# Nanobody mutations at the surface of SdhE

The target was the bacterial FAD assembly factor SdhE, which helps attach the flavin cofactor to succinate dehydrogenase. The site combined helical residues with two loop segments, one of them near the C-terminus, and the binder was a 114-residue nanobody. All structures and changes in binding described here were computed, and none was measured.

Target sequence: MNSSAPVTSSSPPPTGRDENEIVDPLAARRRRLHYRSWHRGTKEADILIGGFCDKHLADWGEAEIQWYEQLLEETDVDIMAWAIGTAPVPERYQGEIMSAMQALDYLSTP

Starting nanobody: DVQLQESGGGLVQAGGSLRLSCAASGSVDSFLVMGWWRQAPGKEREFVARINYAGITKLADSVKGRFTISIDSAENTLALQMNRLKPEDTAVYYCFALGEGAYWGQGTQVTVSS

Structure prediction before any mutation:
Amino acid sequence: MNSSAPVTSSSPPPTGRDENEIVDPLAARRRRLHYRSWHRGTKEADILIGGFCDKHLADWGEAEIQWYEQLLEETDVDIMAWAIGTAPVPERYQGEIMSAMQALDYLSTP
Amino acid sequence: DVQLQESGGGLVQAGGSLRLSCAASGSVDSFLVMGWWRQAPGKEREFVARINYAGITKLADSVKGRFTISIDSAENTLALQMNRLKPEDTAVYYCFALGEGAYWGQGTQVTVSS
Repeated sequence: MNSSAPVTSSSPPPTGRDENEIVDPLAARRRRLHYRSWHRGTKEADILIGGFCDKHLADWGEAEIQWYEQLLEETDVDIMAWAIGTAPVPERYQGEIMSAMQALDYLSTP
Repeated sequence: DVQLQESGGGLVQAGGSLRLSCAASGSVDSFLVMGWWRQAPGKEREFVARINYAGITKLADSVKGRFTISIDSAENTLALQMNRLKPEDTAVYYCFALGEGAYWGQGTQVTVSS
């Protein structure tokens, strides 16, 4: 079952899924990402990462969610440095979602 | 809480210059990032320039070579020097700071006439 593509399960899917997962199959992953985004451990990281998540999460499909799941495995030091521009973004994270994070327009607006 | 107040906006002819300032009630040296965003009528707000605590700057491609962002620690202000202004630069310009919170100013109008 080793694959470089997004994981495909070789086991049967779990039975008894919540009704929320039937309507939105990504619902559990969205809830976990929202929680993780707001519980980074510093006020600055919570605001930046959590605020970004609040603006964009509902609009993401699986590819964006998978990208964001990988991003949140990185340290806050690295994520913040990329978002603020104190370190170059690794090629694996470059793209539209990272550019949106660097825009910082998802915090409070005037 | 931190208060941000912009100044220096106004009406200027194309090709002219303006210098925007943003006064902060807290120390400008204490923020992770400060910067400028702008919003033209009927358009989404867009990034203009930012400076981080290490002094590293980034400018939008549309303003590179014309605008310069800086922090004046003695005056406790963030500044945006805008040269060779074009009518496309007409917008409300907002000061932003990220530290223990996210702070925005009220905005200052810049109008560039032909």

Numbering is sequential along each chain, not an antibody scheme. Residues belong to the nanobody unless marked as the target's.

At the start, CDR1 lay against target Glu44 and Ile84, and CDR2 against target Ile84 and Thr86. In CDR3, Glu100 formed a salt bridge with target Lys43, while Phe96 and Ala102 met target Leu107. Framework residues Trp37, Arg45 and Trp104 touched target Leu104, Asp105 and Ser108, respectively. Each mutant was made from the best design so far and compared with it.

## Asparagine 52 to threonine

Asn52, in CDR2, rested against target Thr86. The mutant ranked far higher and became the best design so far.

Thr52 itself only grazed target Leu104, but the nanobody settled into a different pose. Trp37 moved from target Leu104 to Leu107 and Ser108, Phe47 reached target Asp105, and Leu32 left target Glu44. The gain probably came from this reseating of the framework more than from any contact of the threonine.

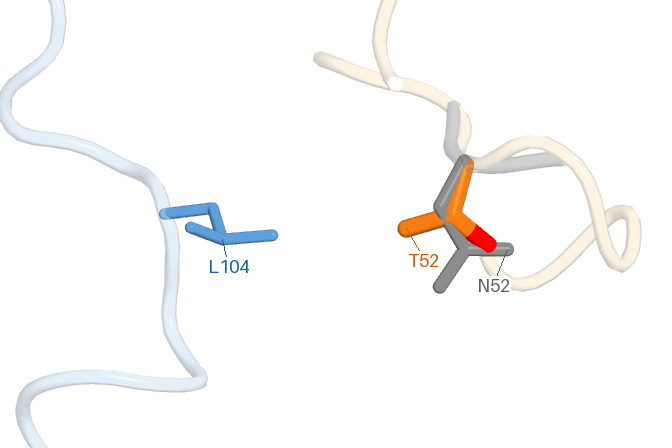
Asparagine 52 to threonine near target Leu104, with the old binder overlaid on the new pose and, as in all close-ups, the old side chain gray, the new one orange and target residues blue. Only one of the repeated predictions is pictured each time, with dashes for its possible hydrogen bonds; the text counts only contacts that most of the models share.

## Leucine 98 to phenylalanine

Leu98, in CDR3, lay against target Glu44. The calculation strongly disfavored the substitution, and it was dropped.

The ring reached target Glu44, Ile47, Leu48, Met80 and Leu107, a largely hydrophobic patch, and Trp37 picked up target Asp105. However, Trp37 lost target Leu107, Trp104 lost target Thr109, and the backbone hydrogen bond from Gly101 to target Glu44 disappeared. With these neighbors, fitting the ring may have cost more than it returned.

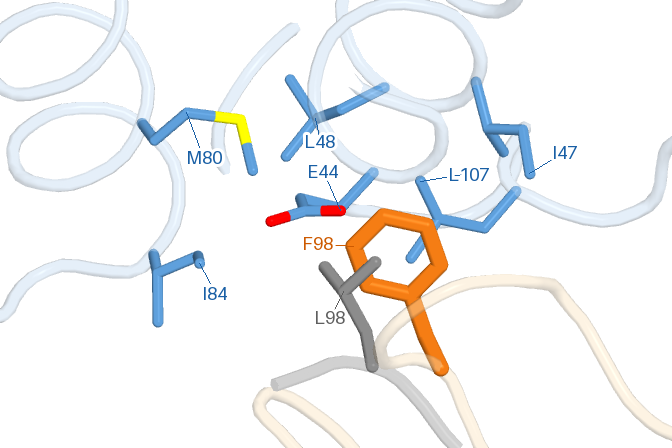
Leucine 98 to phenylalanine with target Glu44, Ile47, Leu48, Met80, Ile84 and Leu107.

## Arginine 50 to lysine, lysine 58 to histidine

In CDR2, Arg50 hydrogen-bonded to the backbone of target Gln102 and Ala103 and leaned on target Leu104. Lys58 touched target Ala103 and Asp105. The pair ranked lower and was not kept.

Lys50 retained only the bond to target Gln102, while His58 bonded to the backbone of target Gly85. The pose shifted, separating Trp37 from target Leu107 and Phe47 from target Asp105. Lysine may bridge two backbone groups less readily than arginine's broad head, although either mutation could have been responsible.

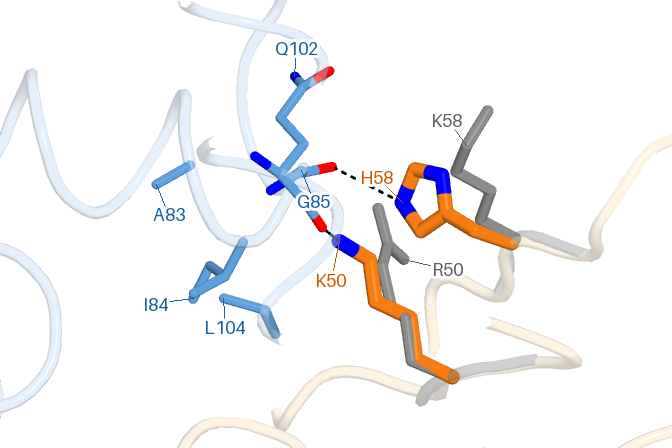
Arginine 50 to lysine and lysine 58 to histidine, with target Ile84, Gly85, Gln102 and Leu104.

## Lysine 58 to isoleucine

Here Lys58, the neighbor of target Ala103 and Asp105, was changed alone. The mutant was far inferior by the score and was discarded.

Ile58 made only a glancing contact with target Ile84, and Gly101 lost its bond to target Glu44. A shorter, uncharged side chain presumably lacked the reach and charge that suited lysine beside an aspartate.

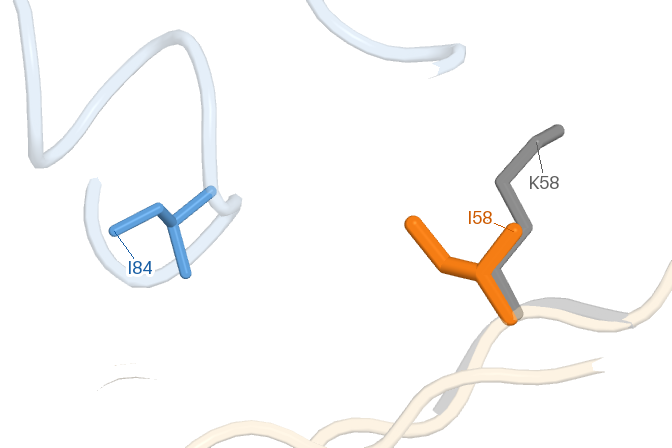
Lysine 58 to isoleucine near target Ile84.

## Leucine 32 to valine, lysine 58 to phenylalanine, phenylalanine 96 to valine, glycine 99 to histidine

Leu32 contacted target Ile84, Lys58 target Ala103 and Asp105, and Phe96 target Leu107, while Gly99 brushed target Glu44. This mutant ranked far lower and was set aside.

It had no reliable predicted arrangement on the target. Shrinking two hydrophobic contacts and removing the lysine's charge could all have contributed.

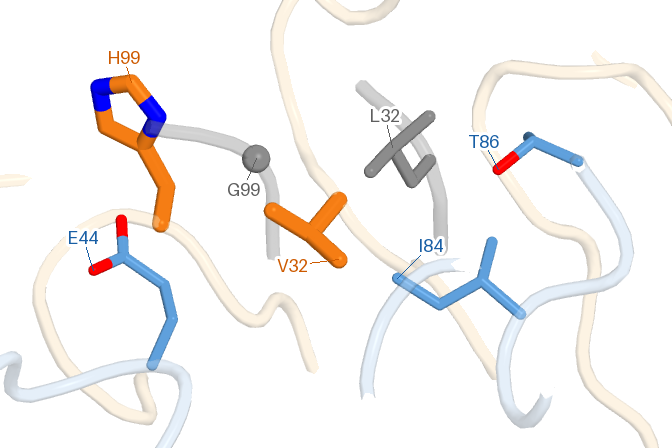
Leucine 32 to valine and glycine 99 to histidine, with target Glu44, Ile84 and Thr86.

## Threonine 52 to isoleucine, lysine 58 to tyrosine

Thr52 lightly touched target Leu104, and Lys58 lay along target Ala103 and Asp105. The calculation went heavily against the pair, which was not retained.

The nanobody could not be placed with confidence. Loss of Lys58, already costly alone, was a plausible cause, but the effect of Ile52 could not be separated.

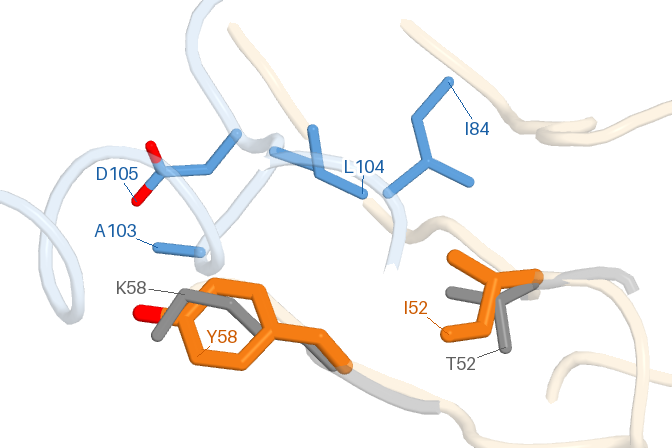
Threonine 52 to isoleucine and lysine 58 to tyrosine, with target Ile84, Ala103, Leu104 and Asp105.

## Glycine 101 to alanine

Gly101, in CDR3, bonded through its backbone to target Glu44. Adding a methyl group was predicted to destabilize the complex greatly, so glycine stayed.

Ala101 lacked that bond and just skimmed target Lys43 and Ile47, while Trp104 lost target Thr109. The loop may have needed a backbone conformation or close approach that only glycine permits.

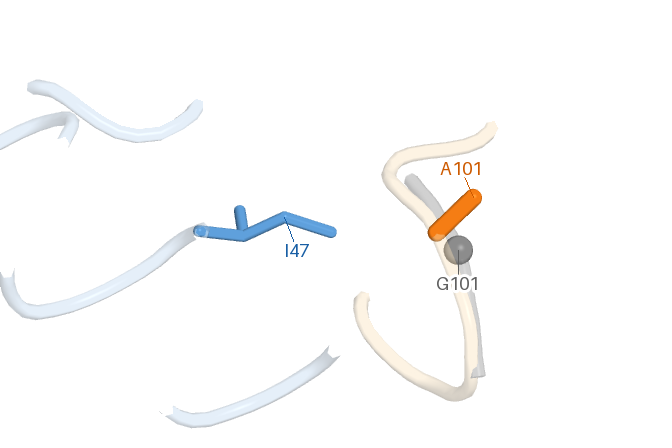
Glycine 101 to alanine beside target Ile47.

## Glutamate 100 to arginine

Glu100 by now had only a marginal contact with target Glu44. The charge reversal ranked lower and was not adopted.

Arg100 was just as marginal and formed no salt bridge, despite the neighboring acid. The contacts did not explain the decline.

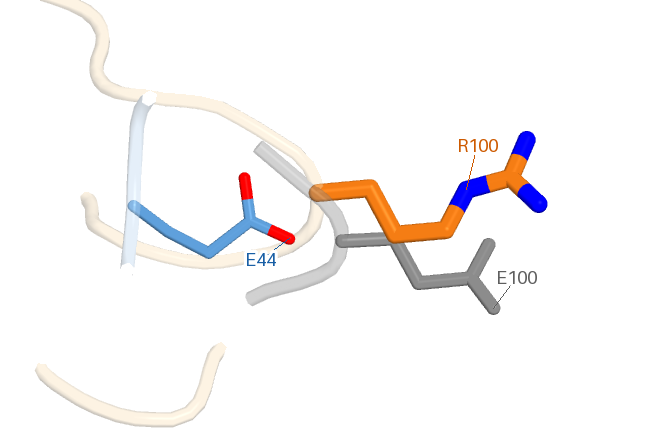
Glutamate 100 to arginine near target Glu44.

## Leucine 98 to proline

Leu98 still rested on target Glu44. Proline there was far inferior by the score and was dropped.

No trustworthy pose emerged. Proline restricts the backbone and removes an amide hydrogen, which may have distorted CDR3.

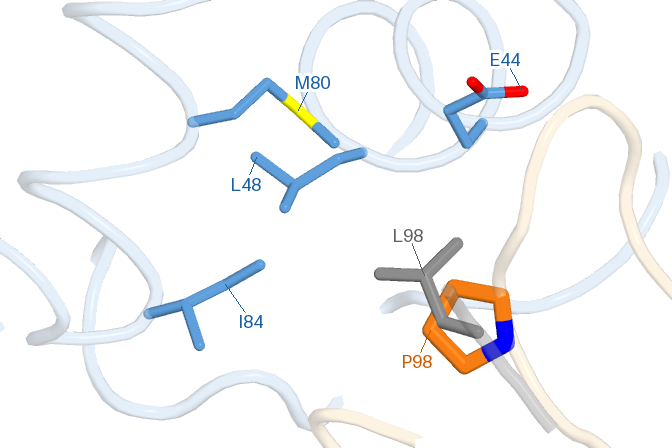
Leucine 98 to proline with target Glu44, Leu48, Met80 and Ile84.

## Threonine 52 to phenylalanine, phenylalanine 96 to tryptophan

Thr52 grazed target Leu104, and Phe96 pressed against target Leu107. Enlarging both was strongly disfavored by the calculation, and neither change was kept.

The binding geometry was left uncertain. Crowding at one or both positions was a possible reason.

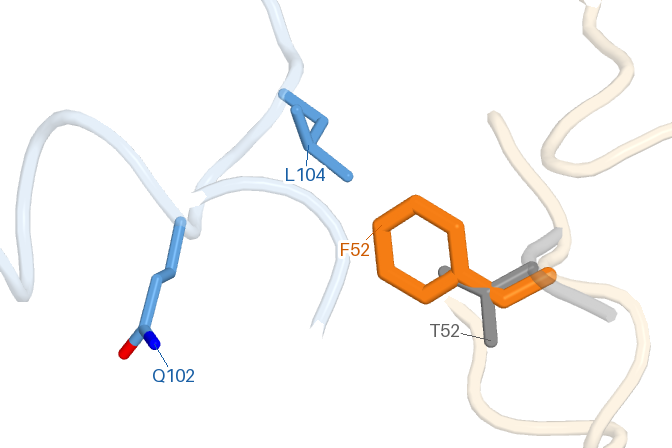
Threonine 52 to phenylalanine with target Gln102 and Leu104.

## Arginine 50 to tryptophan, tyrosine 53 to histidine, phenylalanine 96 to aspartate, alanine 102 to isoleucine

Arg50 engaged target Gln102 through Leu104. Tyr53 lay on target Ile84 and Thr86 and bonded to the backbone of target Gly85. Phe96 met target Leu107, and Ala102 target Lys43. The mutant ranked far lower and went no further.

Its placement was unreliable. Losing the arginine's hydrogen bonds and putting a charge beside a leucine were both likely liabilities, though neither was isolated.

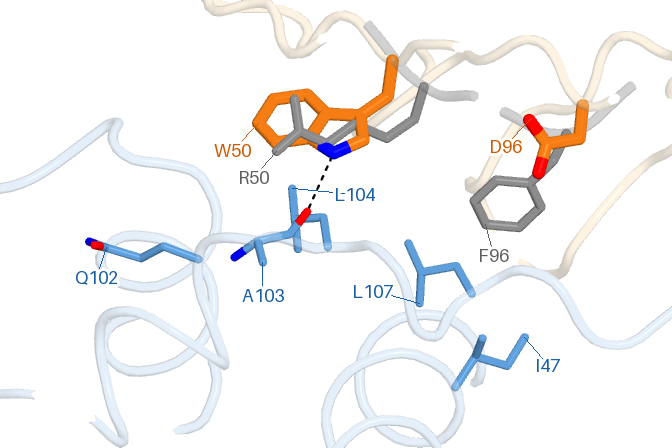
Arginine 50 to tryptophan and phenylalanine 96 to aspartate, with target Ile47, Gln102, Ala103, Leu104 and Leu107.

## Arginine 50 to serine, phenylalanine 96 to isoleucine, glutamate 100 to aspartate, glycine 101 to arginine

Arg50 and Phe96 held the target's C-terminal loop, while Glu100 brushed target Glu44 and Gly101 bonded to it. Together the mutations were predicted to destabilize the complex severely and were discarded.

The prediction found no convincing pose. Given the alanine result, replacing Gly101 might have been enough, and serine was probably too short to stand in for Arg50.

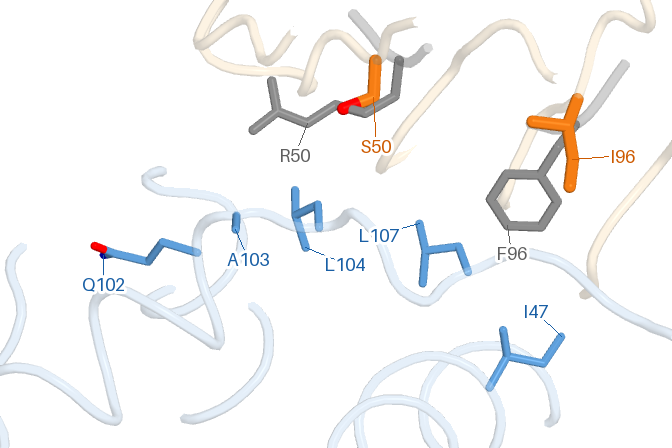
Arginine 50 to serine and phenylalanine 96 to isoleucine, with target Ile47, Gln102, Ala103, Leu104 and Leu107.

## Alanine 102 to tyrosine

Ala102, in CDR3, sat against target Lys43. The tyrosine mutant ranked far lower, and alanine remained.

Tyr102 contacted target Ile47, Leu107 and Ser108 and bonded to the backbone of target Leu107, but Gly101 lost its bond to target Glu44. The large ring may have made its contacts at the expense of the rest of the loop.

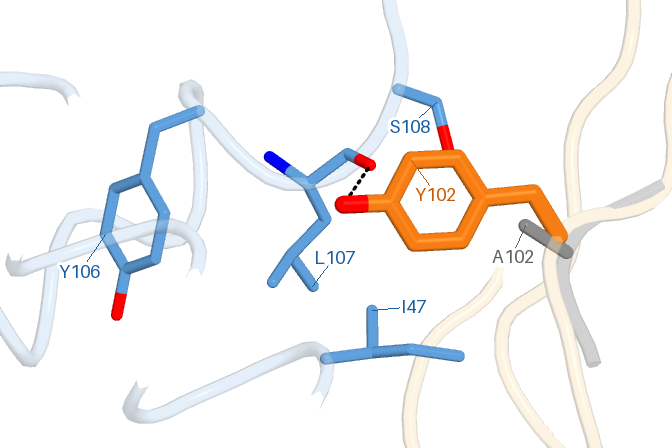
Alanine 102 to tyrosine with target Ile47, Tyr106, Leu107 and Ser108.

## Valine 33 to isoleucine, phenylalanine 96 to tryptophan, glutamate 100 to arginine, alanine 102 to serine

Val33 and Phe96 both touched target Leu107, Glu100 skimmed target Glu44, and Ala102 met target Lys43. The combination was much inferior by the score and was not carried forward.

Trp96 kept target Leu107, but the other three new residues made only faint contacts. In the shifted pose, Trp37 lost target Leu107, Phe47 lost target Asp105, and Arg50 lost its bond to target Ala103. Little seemed to compensate for the looser hold on this loop.

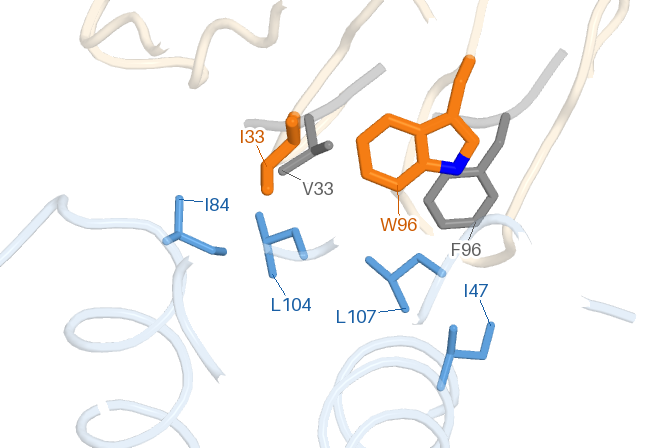
Valine 33 to isoleucine and phenylalanine 96 to tryptophan, with target Ile47, Ile84, Leu104 and Leu107.

## Leucine 32 to valine, threonine 52 to serine, leucine 98 to isoleucine, alanine 102 to threonine

The original residues touched target Ile84, Leu104 (lightly), Glu44 and Lys43, respectively. Although each change was conservative, the calculation strongly disfavored the set, and it was dropped.

With no dependable pose, there were no contacts to explain the result or single out a mutation.

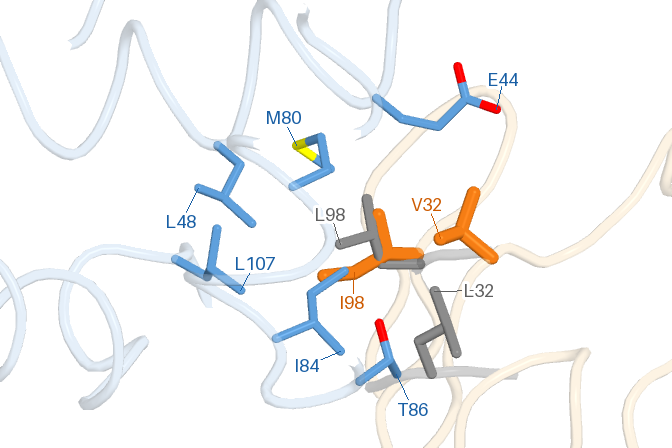
Leucine 32 to valine and leucine 98 to isoleucine, with target Glu44, Leu48, Met80, Ile84, Thr86 and Leu107.

## Valine 33 to phenylalanine, phenylalanine 96 to tyrosine

Val33, in CDR1, and Phe96, in CDR3, shared target Leu107. The mutant ranked lower and was not kept.

Tyr96 stayed on that leucine, whereas Phe33 turned to target Leu104. A few contacts appeared elsewhere, but Trp37 and Trp104 both lost target Ser108, and Gly101 lost its bond to target Glu44. The added bulk may have pushed those parts away.

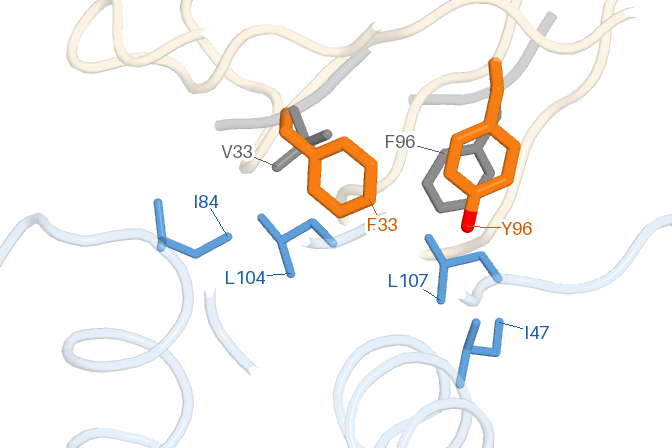
Valine 33 to phenylalanine and phenylalanine 96 to tyrosine, with target Ile47, Ile84, Leu104 and Leu107.

## Leucine 98 to phenylalanine, alanine 102 to valine

Leu98 lay on target Glu44, and Ala102 on target Lys43. The pair was predicted to stabilize the complex and became the best design so far, carrying Thr52 with it.

Phe98 again reached target Glu44, Ile47, Leu48, Met80 and Leu107, and Val102 now met target Leu107 too. The pose shifted, bringing Leu32 to target Glu44 and Val33 to target Ile84. Trp37 traded target Leu107 for Asp105, while Phe47 left target Asp105 and Arg50 lost its bond to target Ala103.

Phe98 alone had fared far worse with the same ring contacts, so the valine made the difference between those two mutants. It perhaps supported a pose that accommodated the ring. Valine was never tested without Phe98.

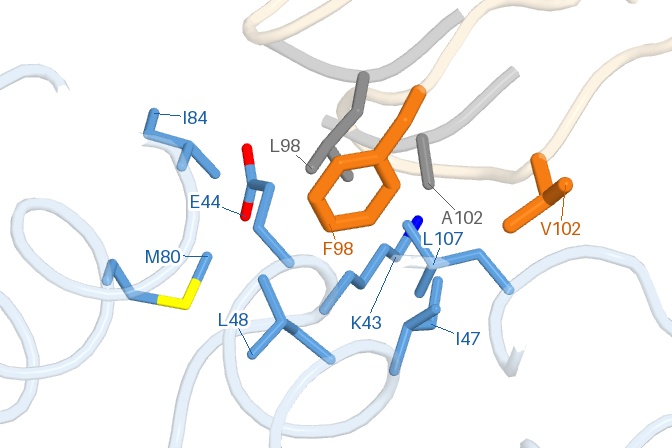
Leucine 98 to phenylalanine and alanine 102 to valine, with target Lys43, Glu44, Ile47, Leu48, Met80, Ile84 and Leu107.

## Tyrosine 53 to glutamine, alanine 54 to valine, isoleucine 56 to leucine, valine 102 to leucine

In CDR2, Tyr53 and Ile56 rested on target Thr86, which Ala54 only brushed. Val102 touched target Leu107. The mutant was superior by the score, and all four mutations entered the best design so far.

Val54 took over the contact with target Thr86, leaving Gln53 and Leu56 at the fringe. Leu102 extended across target Ile47, Leu107 and Ser108. Val33 moved from target Ile84 back to Leu107, and Trp37 gained target Tyr106 and a hydrogen bond to the backbone of target Leu107. Leu32 left target Glu44, and Thr52 left target Thr86. Closer packing around target Leu107 plausibly helped, but no single mutation could be credited.

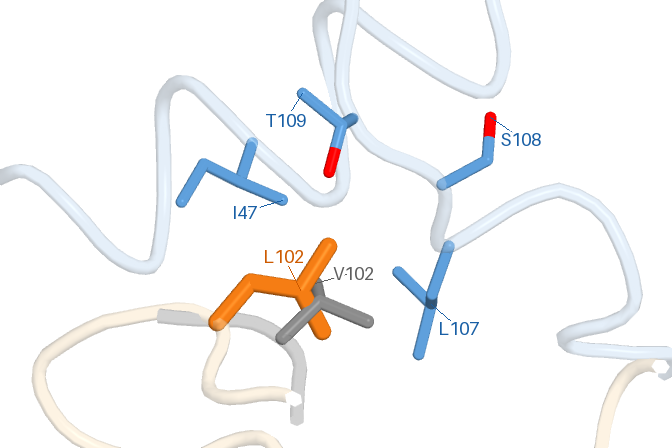
Valine 102 to leucine with target Ile47, Leu107, Ser108 and Thr109.

## Phenylalanine 98 to tryptophan

Phe98 covered target Glu44, Ile47, Leu48, Met80 and Leu107. Tryptophan ranked far lower, so phenylalanine was retained.

Trp98 kept all those neighbors, added target Ile84 and bonded to the backbone of target Glu44. Leu32 also reached target Ile84. These contacts did not account for the drop, although the larger ring may have fitted only under strain.

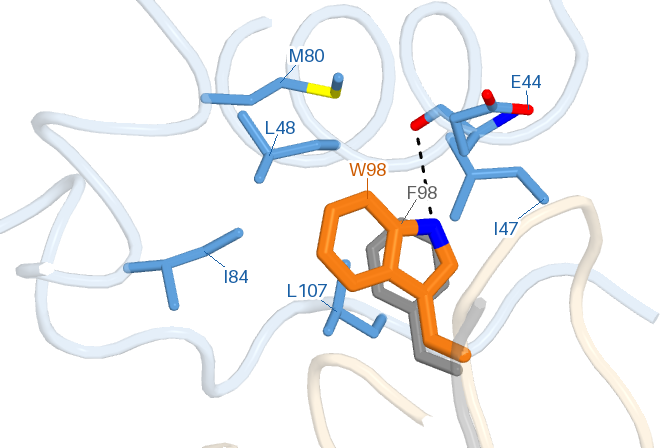
Phenylalanine 98 to tryptophan with target Glu44, Ile47, Leu48, Met80, Ile84 and Leu107.

## What SdhE wants from a binder

The best design overall carried Thr52, Gln53, Val54, Leu56, Phe98 and Leu102. It ranked far higher than the starting nanobody, and its interface was predicted with confidence.

Final nanobody: DVQLQESGGGLVQAGGSLRLSCAASGSVDSFLVMGWWRQAPGKEREFVARITQVGLTKLADSVKGRFTISIDSAENTLALQMNRLKPEDTAVYYCFAFGEGLYWGQGTQVTVSS

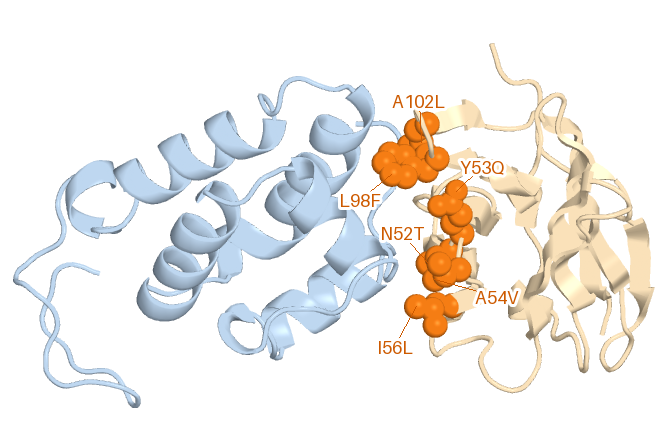
The whole final complex, with the target pale blue, the binder pale orange and the side chains that differ from the start as orange spheres.

The predictions favored a hydrophobic enclosure around target Leu107, built from Val33, Trp37, Phe96, Phe98 and Leu102. Phenylalanine at 98 extended it over target Ile47, Leu48 and Met80, but was favored only alongside valine or leucine at 102. Those two positions are best varied together.

Along the target's C-terminal loop, the calculations favored arginine at 50 for hydrogen bonds to the backbone of target Gln102 and Ala103, and lysine at 58 beside target Ala103. Aromatic framework residues completed this face, with Trp37 spanning target Asp105 to Ser108, Phe47 on target Asp105 and Trp104 on target Ser108. Threonine at 52 appeared to help by setting the pose, and the small hydrophobic Val54 covered target Thr86.

The predictions argued against tryptophan or proline at 98, tyrosine at 102, arginine at 100, isoleucine at 58 and even alanine in place of Gly101. Every mutant that replaced Arg50 or Phe96 also ranked lower, though always with other mutations present. Extra contacts from a larger ring were often disfavored, so a side chain's fit with its neighbors appeared to matter more than how much of the target it touched.